Q: What surface of the target does the binder cover?

A: The target is a UspA domain-containing protein from Desulfarculaceae. The binder lies along its final strand and covers nearby helices and the N-terminal loop. The structures and outcomes here are all computational predictions for that interface, not measurements.

Q: The sequences are these.

Target: MPIWNRILATVDEHDSSMQAVRYLAGVLGGSDACRVRIMAVYQAPEPDAHPQQEQRAAAAAQRKQLLLERLEAARQVLVGARIPAYNVSTQLQESGGRTIAETIMAAQRQGGFGTIVVGRRGLSKAEEFLFGSVSNSIVHNATDCAVWVIS

Starting binder: MKKTVIIKNIAFPFIADGILLFENTDGDLFIFPLEKYPDYTFILYIHPIDEEEMKSKKKEVKEVLKELQ

Predicted complex (target, then binder):
């Protein structure tokens, strides 16, 4: 059975994901009722953008390091809000040919998370981009769970 | 059969002890005992509130959870 207080919170390279994490910290802070897994999805650089293997390895390392730093920053936000450290974990997950949204939803099912938390993205000058493609895909395709879309 | 509930203008979501609870921006409180809603998908569109209002909402939720026990 999915466990609704097992939360899969997502982050990426956009500042809006960190704003969502800060709000989640406000909501959950001072409580041990929920367990939070903070997840970022790594997509390998395209071979045609970096045809040499050495260049691809360097680009992959740089991108992984950025995501690892975001994951640790997000963990510190949650723990700093007095969510017990034993209730907070991080995960860098390789997409492996799936989209980012598919990877998140697969992790949700495999880990038995009852709640996915996504940040809202694309509040650009044009309101036509109210959601990022990842959050939009999760909202339209998630089943048997709760999805928290934080503006 | 799978069912999706979409709820907008949520100021404060909360989940504990098998209960999904949330309050909208108008102050209305919704309580879903999850055992009564198998196979449901909940989509909560959350509009962040400030820290002072958050503290107030948290206190209110604690009182509501006590009443449910």
């Amino acid at each position: 059975m999915p466990i609704w207080n097992r939360i899969l919170a997502t982050v990426d390279e956009h500042d809006s994901s960190m704003q969502a994490v800060r709000y989640l910290a406000g909501v959950l802070g001072g409580s041990d009722a929920c367990r939070v897994r903070i997840m970022a999805v790594y997509q390998a650089p395209e071979p045609d953008a970096h045809p040499q293997q050495e260049q691809r390895a360097a680009a992959a390392a740089q991108r992984k390091q950025l995501l690892l730093e975001r994951l640790e920053a997000a963990r510190q936000v949650l723990v700093g809000a007095r969510i017990p450290a034993y209730n907070v974990s991080t995960q860098l997950q390789e997409s492996g040919g799936r989209t980012i949204a598919e990877t998140i939803m697969a992790a949700q099912r495999q880990g038995g998370f009852g709640t996915i938390v996504v940040g809202r993205r694309g509040l650009s000058k044009a309101e036509e981009f109210l959601f990022g493609s990842v959050s939009n895909s999760i909202v339209h395709n998630a089943t048997d769970c709760a999805v928290w879309v934080i503006s | 059969m799978k069912k999706t509930v979409i709820i907008k203008n949520i100021a404060f979501p909360f989940i504990a002890d098998g209960i999904l609870l949330f309050e909208n921006t108008d102050g209305d409180l919704f309580i879903f005992p999850l055992e009564k809603y198998p196979d449901y998908t909940f989509i909560l569109y959350i509009h962040p509130i400030d820290e002072e209002e958050m503290k107030s909402k948290k206190k209110e939720v604690k009182e509501v959870l006590k009443e449910l026990q």

What does the binder mutation Lys2Arg do?

A: Lys2, in a loop, rests against target Thr143. Predicted binding is essentially unchanged, although arginine forms a salt bridge with target Asp144. The parent sequence, meaning the best design so far, stays.

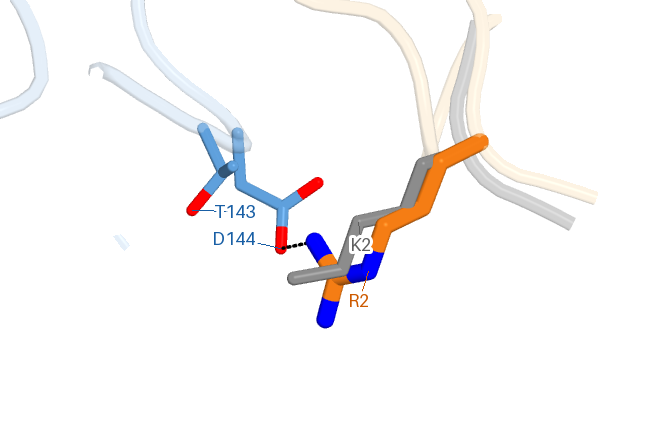
Lys2Arg near Thr143 and Asp144, with the old side chain gray, the new one orange and target residues blue. Each close-up shows one of several predicted models, with close polar atoms joined by dashes; some don't hold up in repeat predictions, and the text doesn't count them.

Q: And Ala16Met?

A: Ala16, on the binder's second strand, grazes target Ala33. The mutant is about as likely to bind, by the model, and is not kept. Methionine finds no lasting contact.

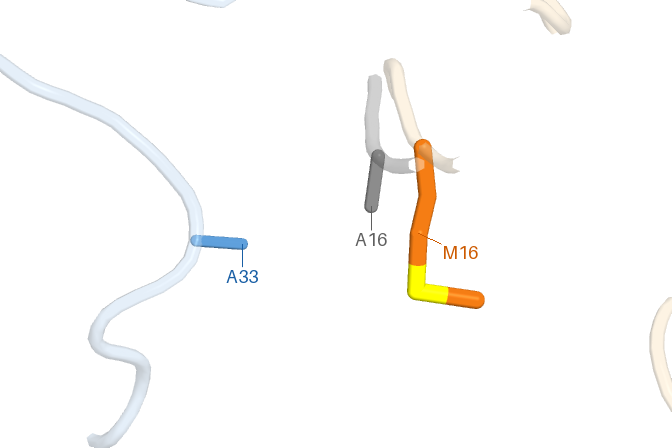
Ala16Met beside target Ala33.

Q: What about Pro48Gly?

A: This loop proline sits against target Tyr23 and Ser151. The mutation is predicted to impair binding. Glycine makes a backbone hydrogen bond with Ser151, but Tyr23 loses contact with binder positions 48 and 49. Proline's rigid ring may help shape the loop.

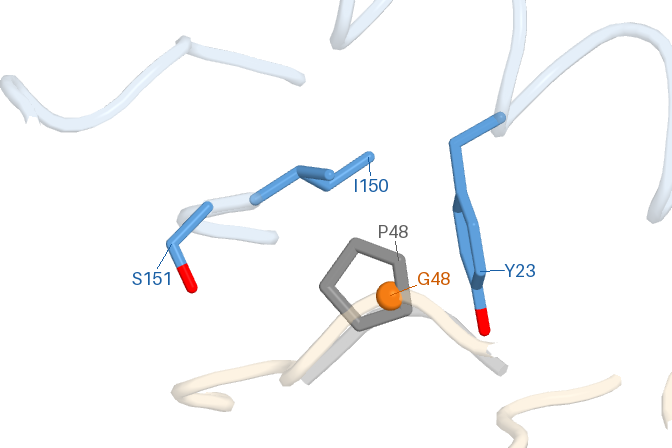
Pro48Gly with target Tyr23, Ile150 and Ser151.

Q: Next door, Ile49Ala?

A: Ile49 leans on target Tyr23 and hydrogen-bonds to it through the backbone. By the model, this mutant is far less likely to bind. Alanine hardly reaches the ring, and binder Pro13 leaves target Val27, suggesting that the effect spreads beyond the loop.

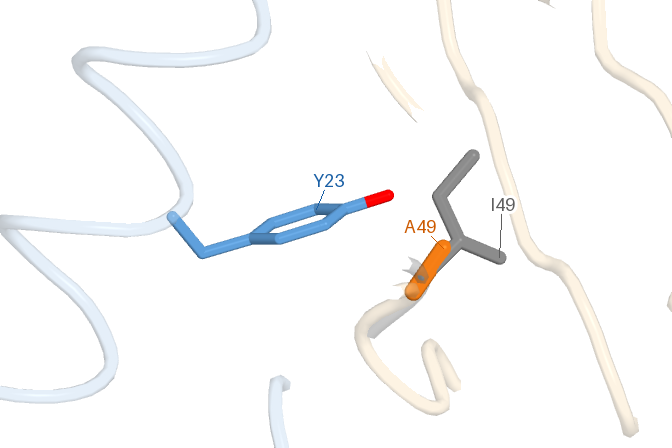
Ile49Ala beside target Tyr23.

Q: How about Lys2Arg, Phe42Met, Leu44Tyr and Tyr45Phe together?

A: Besides Lys2, these lie on the binder's fifth strand, which pairs with the target's. Phe42 touches target Trp4 and Ala146, Leu44 touches Trp148, and Tyr45 touches Val149. The set is predicted to impair binding. Strand pairing survives and Phe45 adds target Val139, but Met42 misses Trp4. That loss may matter, though no mutation is isolated.

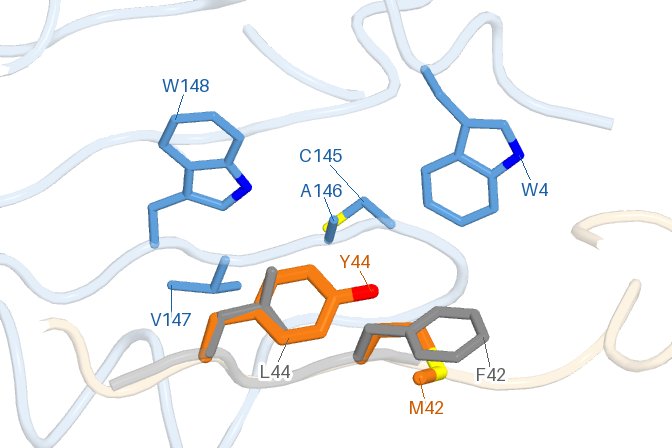
Phe42Met and Leu44Tyr with target Trp4 and Cys145 through Trp148.

Q: What does Pro48Tyr do?

A: It replaces the proline against target Tyr23 and Ser151, and the mutant is less likely to bind, by the model. Tyrosine still touches Tyr23 and bonds to Ser151's backbone. Like glycine, it lacks proline's backbone constraint, a plausible shared cause.

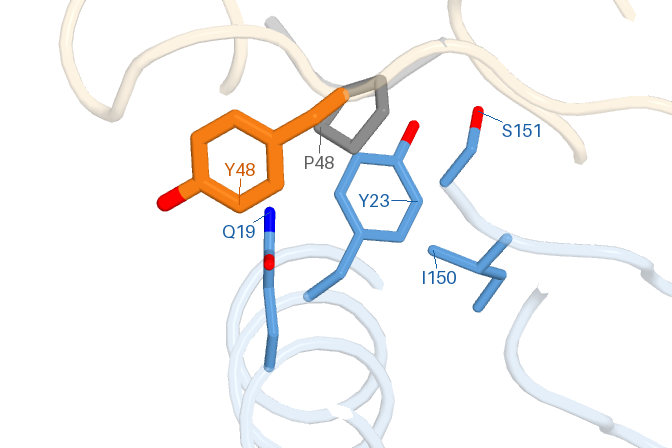
Pro48Tyr with target Gln19, Tyr23, Ile150 and Ser151.

Q: And Ile49Met?

A: The isoleucine on target Tyr23 becomes a flexible, unbranched residue. Impaired binding is predicted. Methionine only skims Tyr23, and binder Phe12 and Pro13 leave target Val27. Greasy bulk alone seems insufficient.

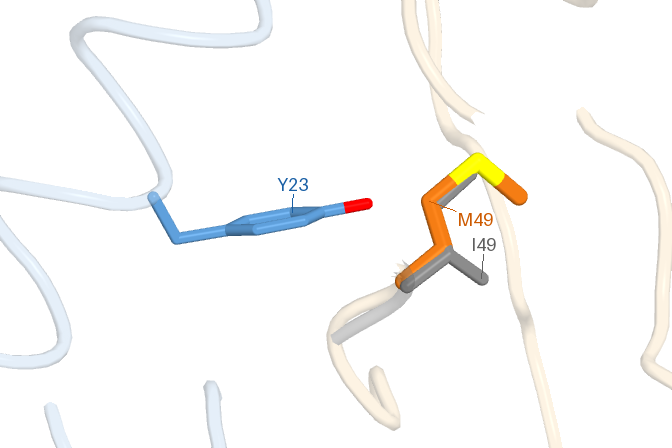
Ile49Met beside target Tyr23.

Q: What about Met54Phe?

A: Met54, on the binder's helix, nestles against target Tyr23, Gly26 and Val27. The model makes this mutant less likely to bind. Phenylalanine keeps those partners, but binder Phe12 and Pro13 lose target Val27, and binder Phe42 loses target Trp4. The stiff ring may nudge the binder out of place.

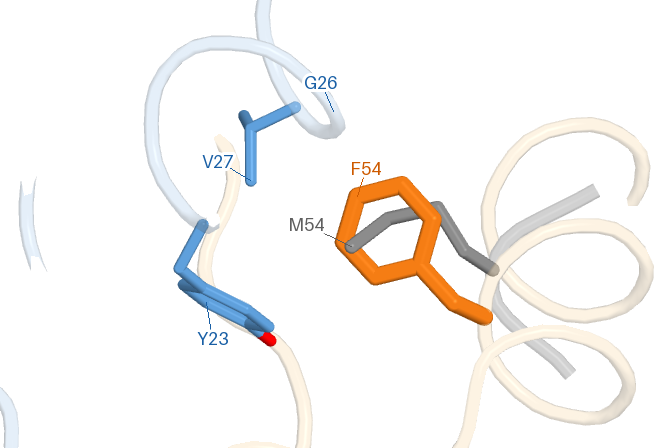
Met54Phe with target Tyr23, Gly26 and Val27.

Q: Take Lys2Arg, Ile15Val, Ile43Phe and Lys58Phe.

A: Lys2 meets target Thr143, Ile15 meets Trp4, Asn5 and Trp148, and Ile43 meets Val139 and Val147. Lys58 hydrogen-bonds to the backbone of target Gly26 and Gly29. Together the mutations are predicted to impair binding severely. The binder has no reliable placement, so contacts cannot explain why, though phenylalanine could not supply lysine's hydrogen bonds.

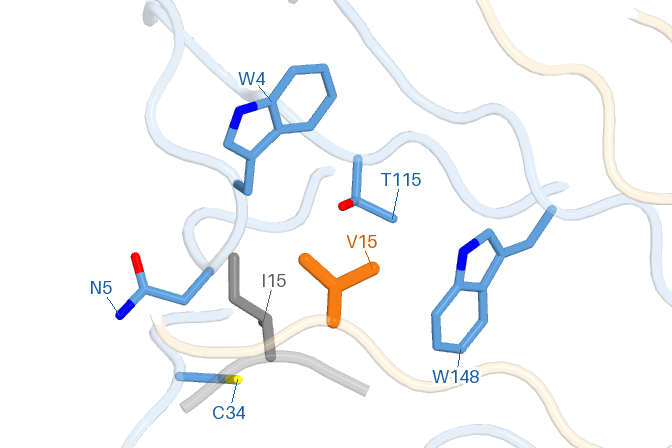
Ile15Val with target Trp4, Asn5, Cys34, Thr115 and Trp148.

Q: And Ile15Leu, Phe42Ile, Leu44Phe and Tyr45Arg?

A: The original residues cover target Trp4, Asn5, Ala146, Trp148 and Val149. This mutant is much less likely to bind, by the model, and its position is uncertain. Reshaping so much of a hydrophobic patch may spoil the fit.

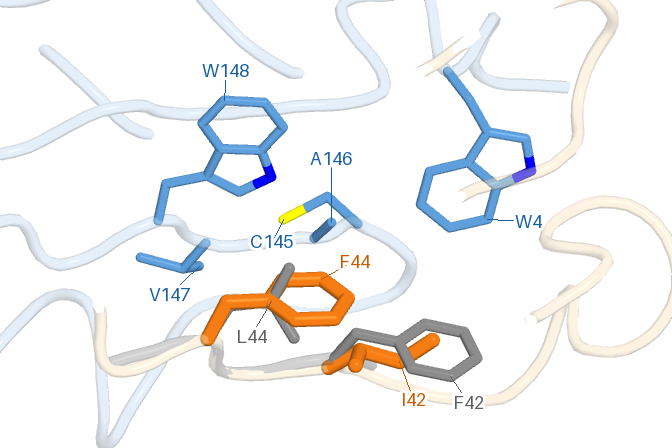
Phe42Ile and Leu44Phe with target Trp4 and Cys145 through Trp148.

Q: What of Pro13Gln, Ile15Val, Ile43Trp and Met54Lys?

A: Pro13 touches target Val27 and Trp148, Ile15 the Trp4 region, Ile43 the strand at Val147, and Met54 the helix around Tyr23. The predicted impairment is large, and no dependable arrangement emerges. Polar groups at hydrophobic sites or tryptophan's bulk could be responsible.

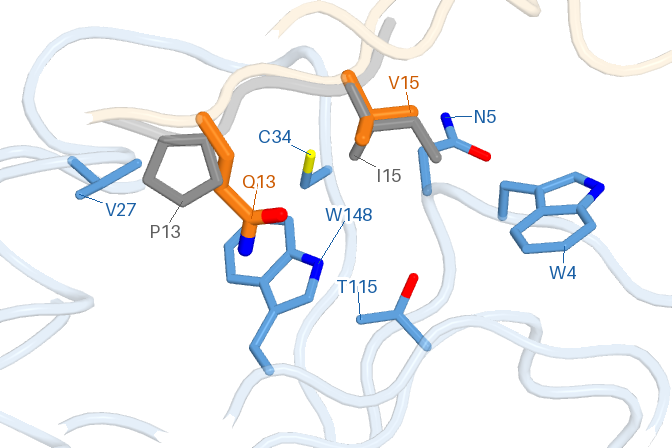
Ile15Val and Pro13Gln laid onto the parent's pose, with target residues including Trp4, Val27 and Trp148.

Q: How does Ile49Val fare?

A: It trims one carbon from the residue on target Tyr23. The mutant is less likely to bind, by the model. Valine scarcely meets the ring, and binder Pro13 again loses target Val27. In this parent sequence, both isoleucine's length and its branching seem to count.

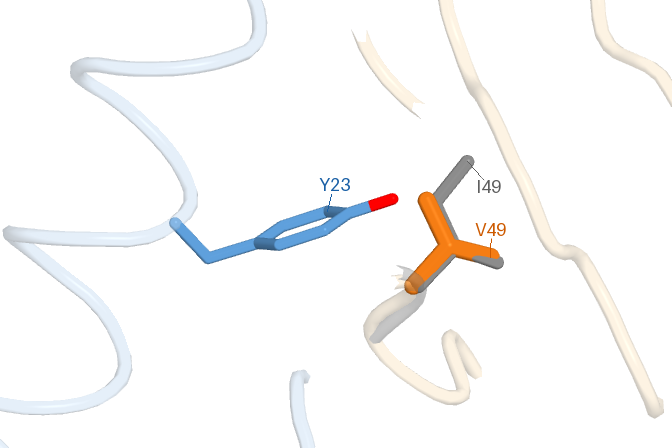
Ile49Val beside target Tyr23.

Q: What about Leu34Tyr, Tyr45Val, Ile46Phe and Met54Tyr?

A: Leu34 touches target Trp4, Tyr45 touches Val149, Ile46 sits among Tyr23, Trp148 and Ile150, and Met54 also meets Tyr23. The combination is predicted to impair binding. Tyr34 and Phe46 keep their partners, but Val45 makes only glancing contact and Tyr54 misses Tyr23. Thinner packing may be the cause, with no single mutation identifiable.

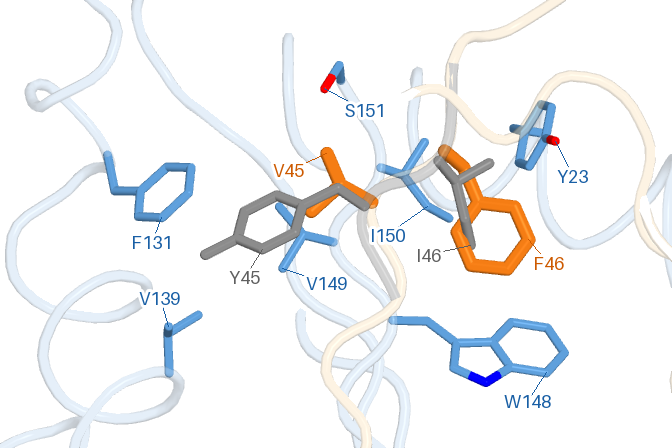
Ile46Phe and Tyr45Val with target residues including Tyr23, Trp148, Val149 and Ser151.

Q: And Leu34Lys?

A: Leu34 lies in a loop against target Trp4. This mutation is predicted to improve binding and enters the parent sequence. Lysine keeps the Trp4 contact and adds a salt bridge with target Asp144. Its long hydrocarbon stem and charged tip probably suit an aromatic ring beside an acid. The gain comes despite binder Ile49 no longer packing against target Tyr23.

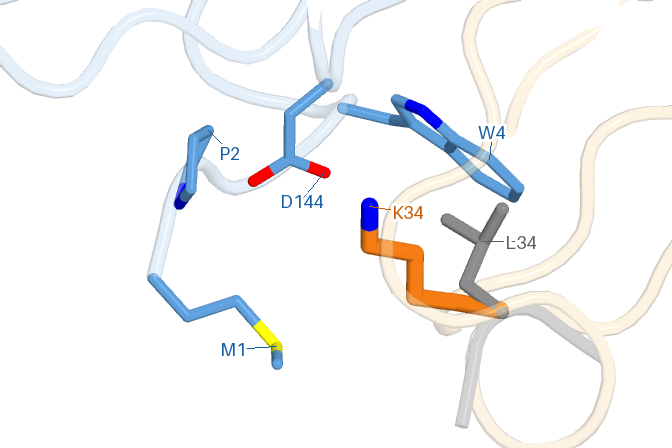
Leu34Lys with target Met1, Pro2, Trp4 and Asp144.

Q: What does Ile15Pro do?

A: Ile15, on the second strand, now contacts target Trp4, Asn5, Thr115 and Trp148. The mutant is far less likely to bind, by the model, and is dropped. The binder shifts, leaving proline without a stable partner. Proline lacks a backbone NH, which may disturb the strand in this particular sequence.

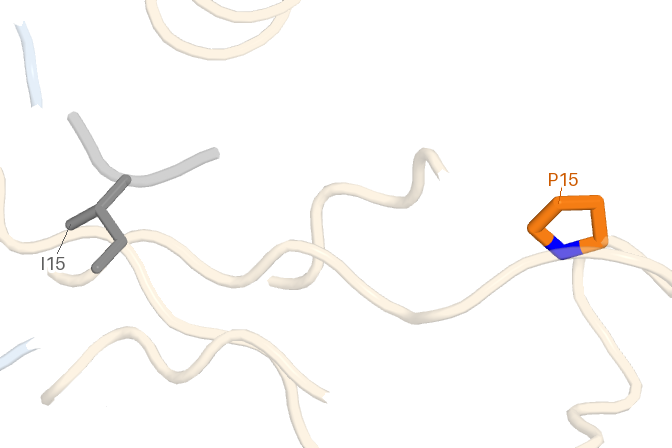
Ile15Pro, with the old binder laid onto the new pose and no target residue close enough to draw.

Q: And Pro13Val?

A: Pro13, on the same strand, now touches target Tyr23 and Trp148. Improved binding is predicted, and Val13 joins the parent sequence. Valine keeps Trp148, and its backbone hydrogen-bonds to Tyr23, while binder Ala11 loses that bond. Valine's free NH and preference for strands may explain the gain.

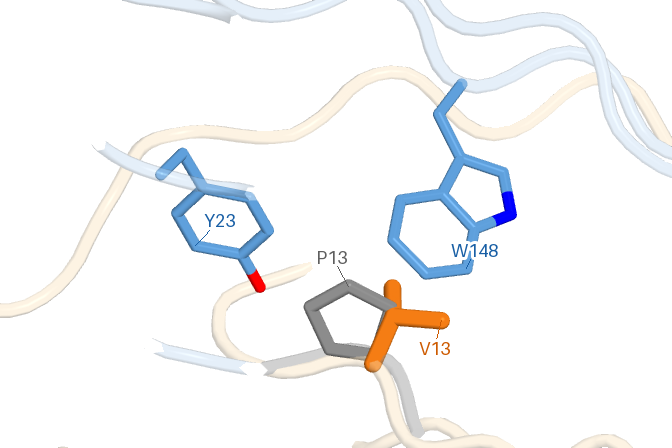
Pro13Val with target Tyr23 and Trp148.

Q: What about Lys2Arg, Ile15Pro, Asp17Gly and Phe32Ile?

A: Ile15 contacts target Trp4, Asn5, Cys34 and Trp148, while Lys2, Asp17 and Phe32 only brush target Thr143, Asn5 and Trp4, respectively. The mutant is more likely to bind, by the model, and becomes the parent sequence. Arg2 hydrogen-bonds to the backbone of target Val139, His140 and Ala142. Pro15 now holds all of isoleucine's contacts, while Gly17 and Ile32 stay peripheral. Val13 or the accompanying mutations may accommodate proline, but none can be credited alone.

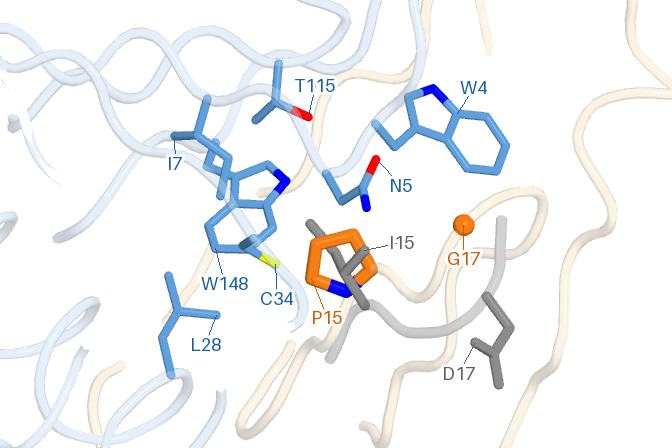
Ile15Pro and Asp17Gly with target residues including Trp4, Asn5, Cys34 and Trp148.

Q: And Asp39Gly?

A: Loop residue Asp39 makes a backbone hydrogen bond to target Asp144, with their negative charges close together. Predicted binding hardly changes, so Asp39 stays. Glycine removes the repulsion but loses the bond, and these may cancel.

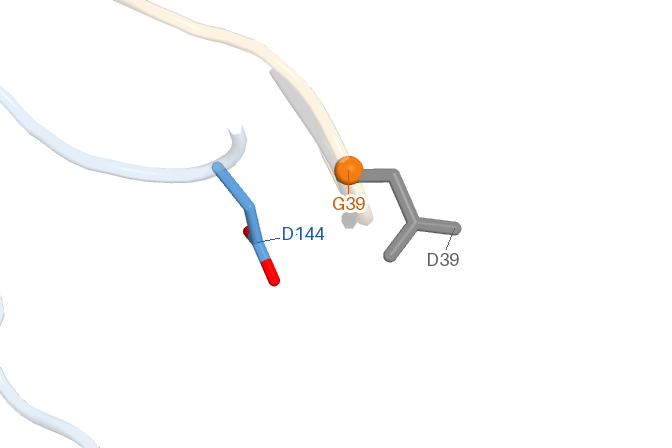
Asp39Gly beside target Asp144.

Q: Which design is best overall?

A: The one carrying Lys2Arg, Pro13Val, Ile15Pro, Asp17Gly, Phe32Ile and Leu34Lys. By the model, it is far more likely to bind than the starting design, and its interface is predicted with confidence.

Final binder: MRKTVIIKNIAFVFPAGGILLFENTDGDLFIIPKEKYPDYTFILYIHPIDEEEMKSKKKEVKEVLKELQ

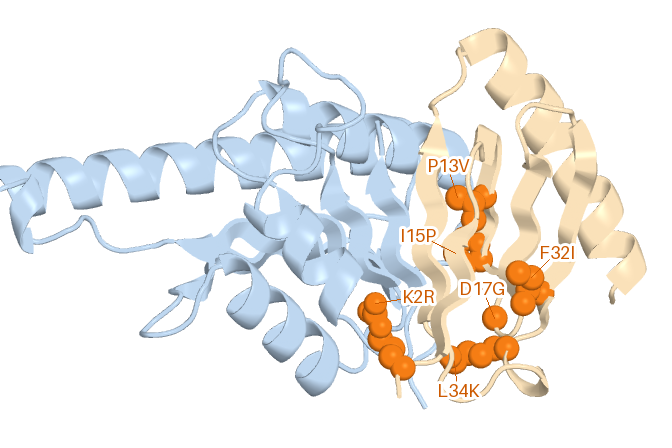
The final complex, with the target pale blue, the binder pale orange and side chains that differ from the start as orange spheres.

Q: What does this target want from a binder?

A: The predictions favor backbone pairing between binder positions 42, 44 and 46 and target Cys145 through Ser151. Hydrophobic side chains line that strand: Phe42 on target Trp4, Ile43 on Val139 and Val147, Leu44 and Ile46 on Trp148, and Tyr45 on Val149.

Around target Tyr23, they favor strand-friendly Val13, rigid Pro48 and flexible Met54, with Lys58 bonding to the target backbone nearby. At position 34 they favor a long, positive side chain spanning target Trp4 and Asp144. Arg2 and Pro15 are favored only in combination with other mutations.

They argue against replacing Pro48 or Ile49, putting an aromatic ring at 54, introducing Pro15 alone beside Pro13, or reshaping several hydrophobic contacts at once.